# A nanobody against a strand and its neighboring helix

Let's begin with a methionine. It sits on a strand of our target, the secondary thiamine-phosphate synthase enzyme from Eubacteriales, between a proline-bearing loop and an acidic helix. Every structure and binding effect here is a computational prediction, with no laboratory measurement behind it.

Our target: MNNAKQTFTITIPSKTGYMDLTEDVMECVRRSNIRNGIITVSSMHTTASVFTATNDPEALNGYLKYYEKVSTLAEEPLRAAICHQLAGGSVTAAICDSEISLGLSQYIIYMDFDGEREKTVEINIVGE

Our starting nanobody: EVQLVESGGGLVQPGGSLRLSCAASGFTFINYIMSWVRQAPGKGLEWVATISYNSRNIDYVDSVKGRFTISRDNAKKSLYLQMNSLRAEDTAVYYCAARPRFVAADDDDLTYRGQGTLVTVSS

Computed backbone of the complex, before any changes:
């Protein structure tokens, strides 16, 4: 049983925004030399999320607008945290033959709800 | 302060080679898609080549395919263009350009372009 851990830092230079991390995560799997196992990709902040979704910008912009609208149920300091809870804080996926097992048209998306600051995404891989 | 500084231009004979370099600073280099664009005398900007942040996606304008090679070194925050089998029509000012791989919800333009380096291909 082998382990690999990688920390990835991201700064979105606007209040909100997003980035497709699928290729970054796949590179981590390849560098780990783990062929079969489990990967987790986690936002280390309550103001940014990592989740699986389509990578279509129209859909992602729509999700961002939806999360922001629902977040108005709280006062300003807490709105990003509500968005984080709505979108999800982490992704768990299987690794099969050195590849991440994602569904058709699934991508790993980082979305920041309180940007203009450096944030951390942690990748953990366990397997053989 | 964002800076993109190109170098390596000069005068070369047809069939010759040059290697252009671009040194980047003031932004997180690995979060940007990098390109070379060029402007021939009296003409508009022409896109030449693009390379993704991890170098896995590379594309060229048809007129340079097989002759030019774009590359990047993320540790050195540098972009390169190896130009072989140069032709008179490759004469231009070559610019290094950067475009983010992230999407920012604000309307700020986060694309950057350097000052350029002149390449002249003539006898």
């Amino acid at each position: 049983m082998n382990n690999a851990k990688q920390t990835f830092t991201i700064t979105i230079p606007s209040k909100t925004g997003y980035m497709d991390l699928t290729e970054d995560v796949m590179e981590c799997v390849r560098r780990s030399n783990i062929r079969n196992g489990i990967i987790t990709v986690s936002s280390m902040h309550t103001t940014a999320s990592v989740f699986t979704a389509t990578n279509d910008p129209e859909a992602l912009n729509g999700y961002l607008k939806y999360y922001e609208k629902v977040s108005t149920l709280a006062e300003e300091p807490l709105r990003a945290a509500i968005c984080h809870q709505l979108a999800g804080g982490s992704v768990t996926a299987a690794i099969c033959d050195s590849e991440i097992s994602l569904g058709l048209s699934q991508y790993i998306i980082y979305m920041d709800f309180d940007g203009e600051r450096e944030k951390t995404v942690e990748i953990n891989i366990v397997g053989e | 302060e964002v800076q993109l500084v190109e170098s390596g231009g000069g005068l070369v004979q047809p069939g010759g080679s040059l290697r252009l370099s671009c040194a980047a600073s003031g932004f997180t280099f690995i979060n940007y898609i990098m390109s070379w664009v060029r402007q021939a005398p009296g003409k508009g900007l022409e896109w030449v080549a693009t390379i993704s942040y991890n170098s896995r996606n590379i594309d060229y304008v048809d007129s340079v395919k097989g002759r030019f090679t774009i590359s990047r070194d993320n540790a050195k925050k540098s972009l390169y263009l190896q130009m072989n089998s140069l032709r008179a029509e490759d004469t231009a000012v070559y610019y290094c350009a950067a475009r983010p791989r992230f999407v920012a919800a604000d309307d700020d333009d986060l694309t950057y372009r350097g000052q350029g380096t002149l390449v002249t291909v003539s006898s």

That methionine is target M19. The binder's CDR3 loop runs along its strand, while CDR2 faces the helix. Each candidate mutates the best binder so far, which we call the template.

## 1. R56→Y, V103→F

Binder R56 forms a salt bridge with target E27, close to positively charged R30; binder V103 pairs backbones with target Y18. These mutations leave the predicted hold about as it was. Y56 hydrogen-bonds to target R30, and F103 keeps the pairing. Perhaps losing an attraction and a repulsion evens out. The template stays.

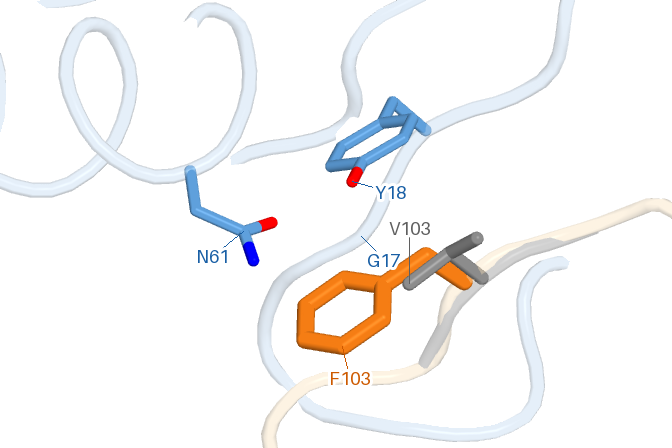
V103→F near target Y18 and N61, with the old side chain gray, the new orange and the target blue. Each close-up shows one of several predicted models, with close polar atoms joined by dashes; the discussion ignores those that don't recur across predictions.

## 2. N57→Y, F102→L, V103→K, A105→P

Binder N57 has no steady partner. F102 rests on target I12, P13 and M19, while V103 and A105 pair backbones with target Y18 and T16. This candidate is predicted to perform far worse than the template. No reliable pose emerges to explain why.

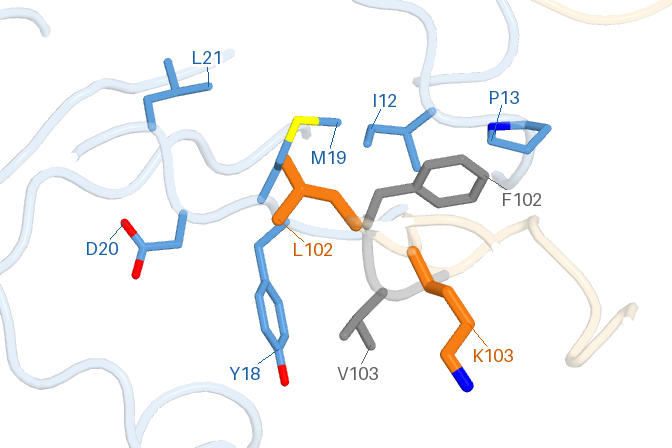
F102→L and V103→K, laid onto the template's pose, near target P13, Y18 and M19.

## 3. R56→N, V103→I

Again we change the binder's bridge to target E27 and its contact with target Y18. The modelled interface binds worse. Its geometry is uncertain, though asparagine may surrender the bridge without compensation.

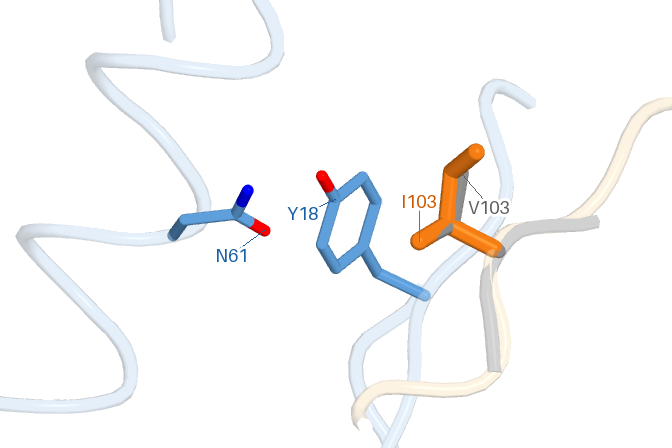
V103→I beside target Y18 and N61.

## 4. F102→L, L110→G

Binder F102 covers the nonpolar patch around target P13, which binder L110 only grazes. The predicted bond with the target is weaker than the template's. We get no dependable pose, but smaller side chains may cover that patch poorly.

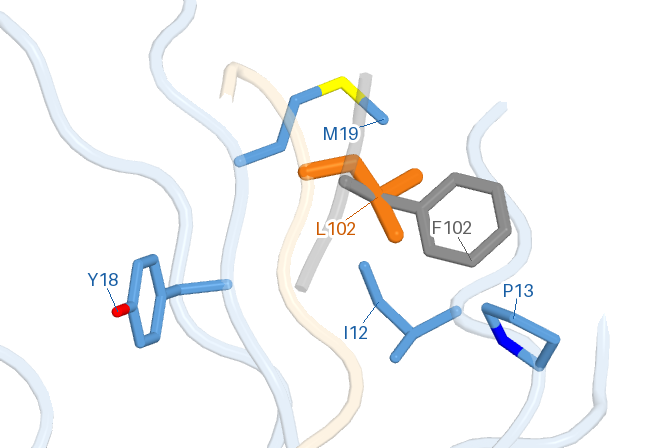
F102→L among target I12, P13 and M19.

## 5. N31→W, Y53→H, N54→R, R56→H

Binder N31 brushes target M19, and N54 brushes target E23 and E27. Y53 contacts target E23 and D24; R56 bridges to target E27. The modelled complex binds more tightly, so this becomes our template.

R54 forms a salt bridge with target D24, both histidines lie against target E23, and W31 covers target I10, T11 and M19. Arginine plausibly suits the acidic helix, although we cannot credit any single mutation.

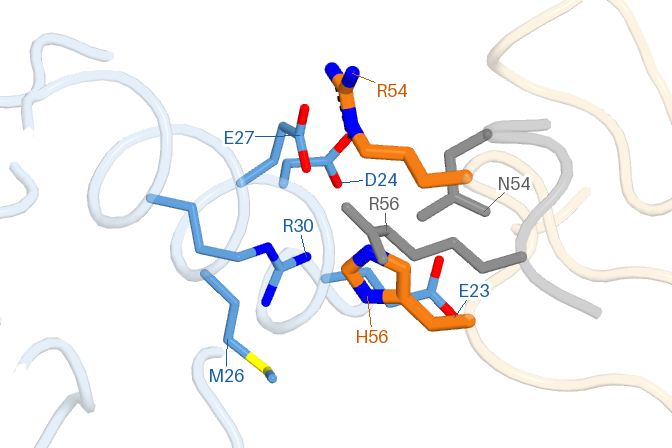
N54→R and R56→H along target E23, D24 and E27.

## 6. W31→S, N57→R, F102→S, V103→I

Binder W31 and F102 share target M19, N57 hydrogen-bonds to target E23, and V103 pairs with target Y18. This combination is a predicted setback. I103 keeps the pairing, but S31 loses steady contact, and R57 and S102 merely skim the surface. Lost packing and hydrogen bonding may both contribute.

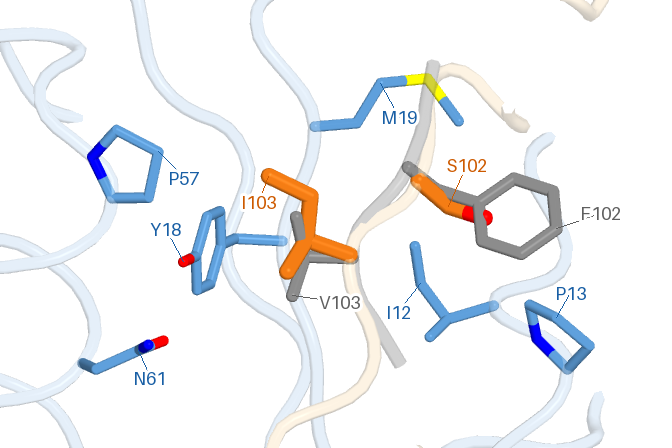
V103→I and F102→S near target P13, Y18 and M19.

## 7. R54→N, N57→Y, F102→L, A105→P

Binder R54 and N57 engage the acidic helix, F102 covers target P13 and M19, and A105 bonds to target S14 and T16. The mutations leave the predicted hold far looser. Without a trustworthy pose we can only speculate, but proline lacks the amide hydrogen that backbone pairing may need.

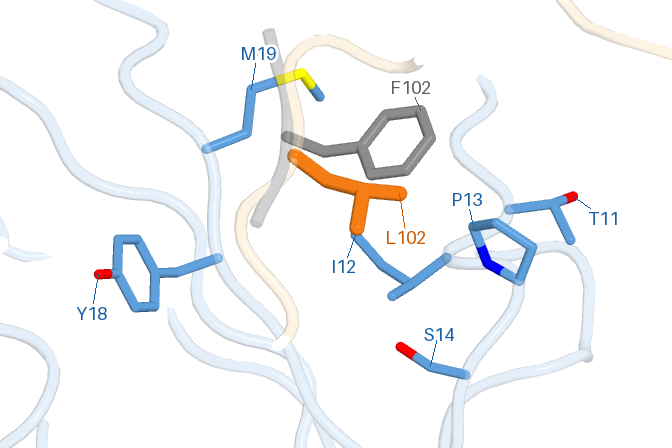
F102→L near target I12, P13 and M19.

## 8. H53→Y, L110→Y

Binder H53 touches target E23 and hydrogen-bonds to D24; binder L110 just reaches target P13. This candidate is predicted to outperform the template, and replaces it. Y53 hydrogen-bonds to the backbone of target D20 and E23, while Y110 settles against target P13. The hydroxyl's reach could help, as could an aromatic ring against proline.

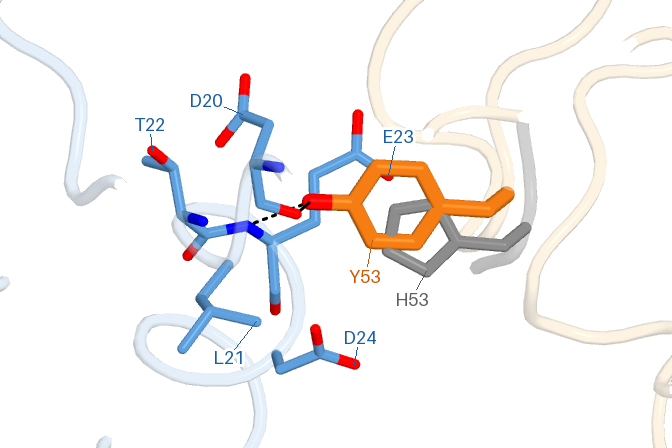
H53→Y beside target D20, E23 and D24.

## 9. W31→V, F102→Y

Binder W31 lies on target I10, T11 and M19, and F102 on target P13 and M19. The computed interface binds worse. Y102 still covers its patch, but V31 loses contact, and binder A104 and Y110 no longer pack against target P13. The added hydroxyl may disturb its neighbors, though its effect isn't isolated.

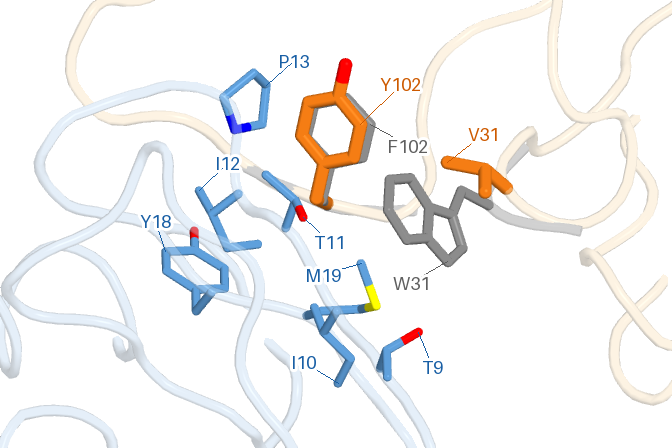
F102→Y and W31→V near target I10, P13 and M19.

## 10. A105→D, Y110→G

Binder A105 bonds to target S14 and T16, and Y110 leans on target P13. The modelled bond is weaker than the template's. D105 adds hydrogen bonds but approaches target E68, while G110 has no steady contact. Charge repulsion or lost packing probably outweighs the gain.

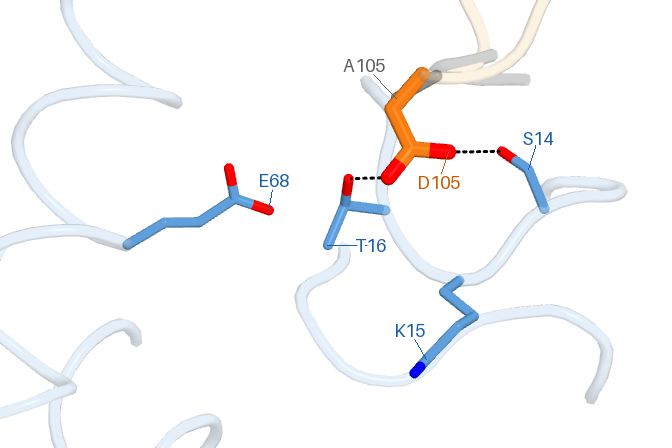
A105→D near target S14, T16 and E68.

## 11. R54→H, R101→I, F102→M, D106→S

Both binder arginines bridge to target D24, F102 covers target P13 and M19, and D106 touches target S14. The complex is expected to bind far less tightly. Its pose is unresolved, but removing both salt bridges is a plausible cause.

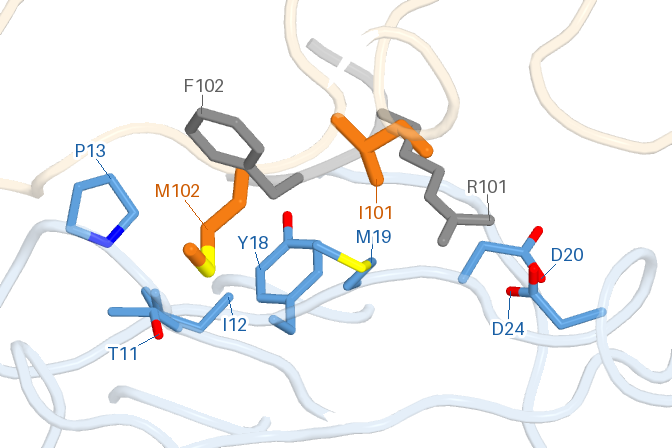
F102→M and R101→I, laid onto the template's pose, near target M19, D20 and D24.

## 12. R54→N, H56→Y

Binder R54 bridges to target D24, and H56 rests on target E23 and M26. By prediction, this pair is a setback. Y56 hydrogen-bonds to target R30, but N54 hardly reaches the helix, and binder S52 and Y53 lose their hydrogen bonds to target E23. That suggests the CDR2 contacts depend on one another.

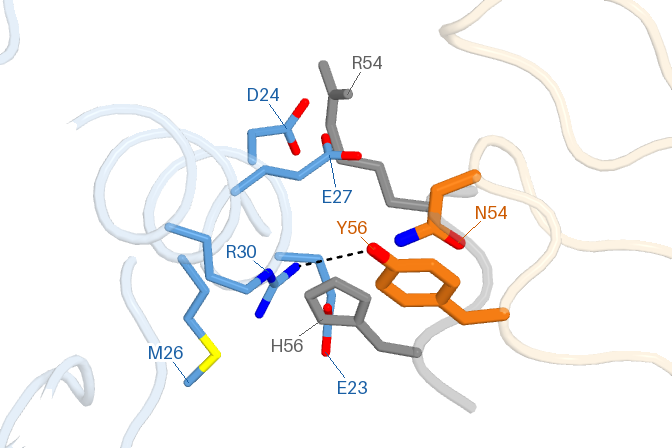
R54→N and H56→Y beside target E23, D24 and R30.

## 13. W31→D, R54→N, F102→L, V103→H

Binder W31 and F102 meet target M19, R54 engages target D24, and V103 pairs with target Y18. These mutations leave the computed hold much looser. No convincing pose remains, perhaps because strand and helix contacts suffer together.

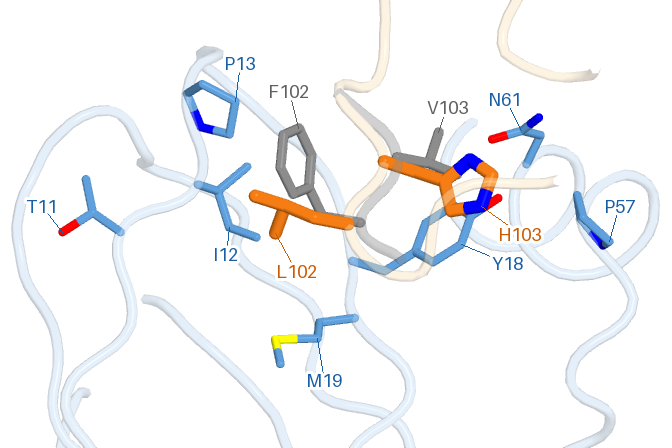
V103→H and F102→L near target P13, Y18 and M19.

## 14. W31→N, D106→N

Binder W31 spans target I10, T11 and M19, while D106 touches target S14. This candidate is predicted to perform better, and becomes the template. N31 only brushes target M19, but N106 and Y110 now hydrogen-bond to the backbone of target P13. Tryptophan appears dispensable here, and position 106 may benefit because asparagine's side chain, unlike aspartate's, can donate a hydrogen bond.

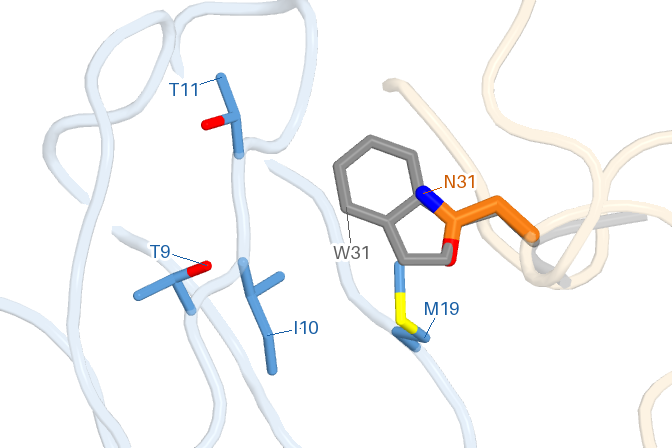
W31→N near target I10, T11 and M19.

## 15. Y53→L, R54→M

Binder Y53 bonds to the backbone of target D20 and E23, and R54 bridges to target D24. The modelled interface binds far worse. Both replacements touch the helix, but the salt bridge and Y53's bond to target D20 disappear. Nonpolar contact seems a poor substitute on this acidic surface.

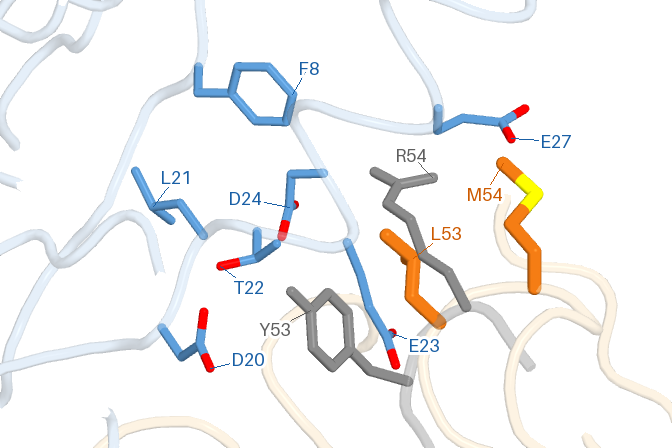
R54→M and Y53→L near target E23, D24 and E27.

## 16. Y53→F, V103→M

Binder Y53 has those same backbone partners, and V103 lies against target Y18. The predicted bond is far weaker than the template's. M103 preserves the pairing, while F53 touches target E23 without hydrogen bonding. Binder H56 and R101 also lose contacts. We suspect the missing hydroxyl, but cannot exclude methionine.

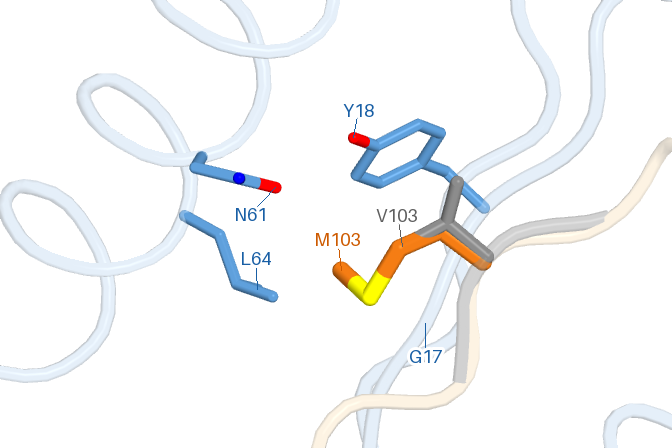
V103→M near target Y18, N61 and L64.

## What this target wants

Our best design is candidate 14, carrying N54→R, R56→H, D106→N and L110→Y; positions 31 and 53 have reverted. It is predicted to bind far better than the start, with moderate confidence in the interface.

Its sequence: EVQLVESGGGLVQPGGSLRLSCAASGFTFINYIMSWVRQAPGKGLEWVATISYRSHNIDYVDSVKGRFTISRDNAKKSLYLQMNSLRAEDTAVYYCAARPRFVAANDDDYTYRGQGTLVTVSS

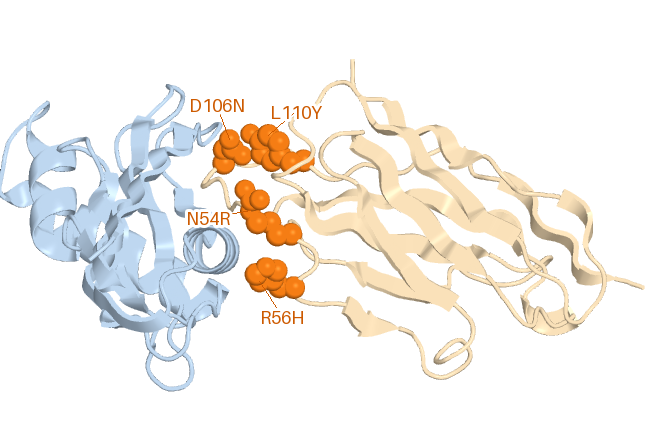
The final complex, with the target pale blue, the binder pale orange and side chains differing from the start as orange spheres.

At the acidic helix, the predictions favor positive charge and hydrogen-bond donors. Binder R54 and R101 meet target D24, binder S52, H56 and N57 surround target E23, and binder Y53 reaches the target's backbone.

Along the strand and loop, they favor backbone pairing through binder V103 and A105, a neutral donor at 106, and the rings of F102 and Y110 against target P13, with F102 also covering target M19.

They disfavor stripping polar groups from binder 53 and 54, replacing F102, putting proline or aspartate at 105, or shrinking 110 to glycine, though each warning comes from mutations made in combination.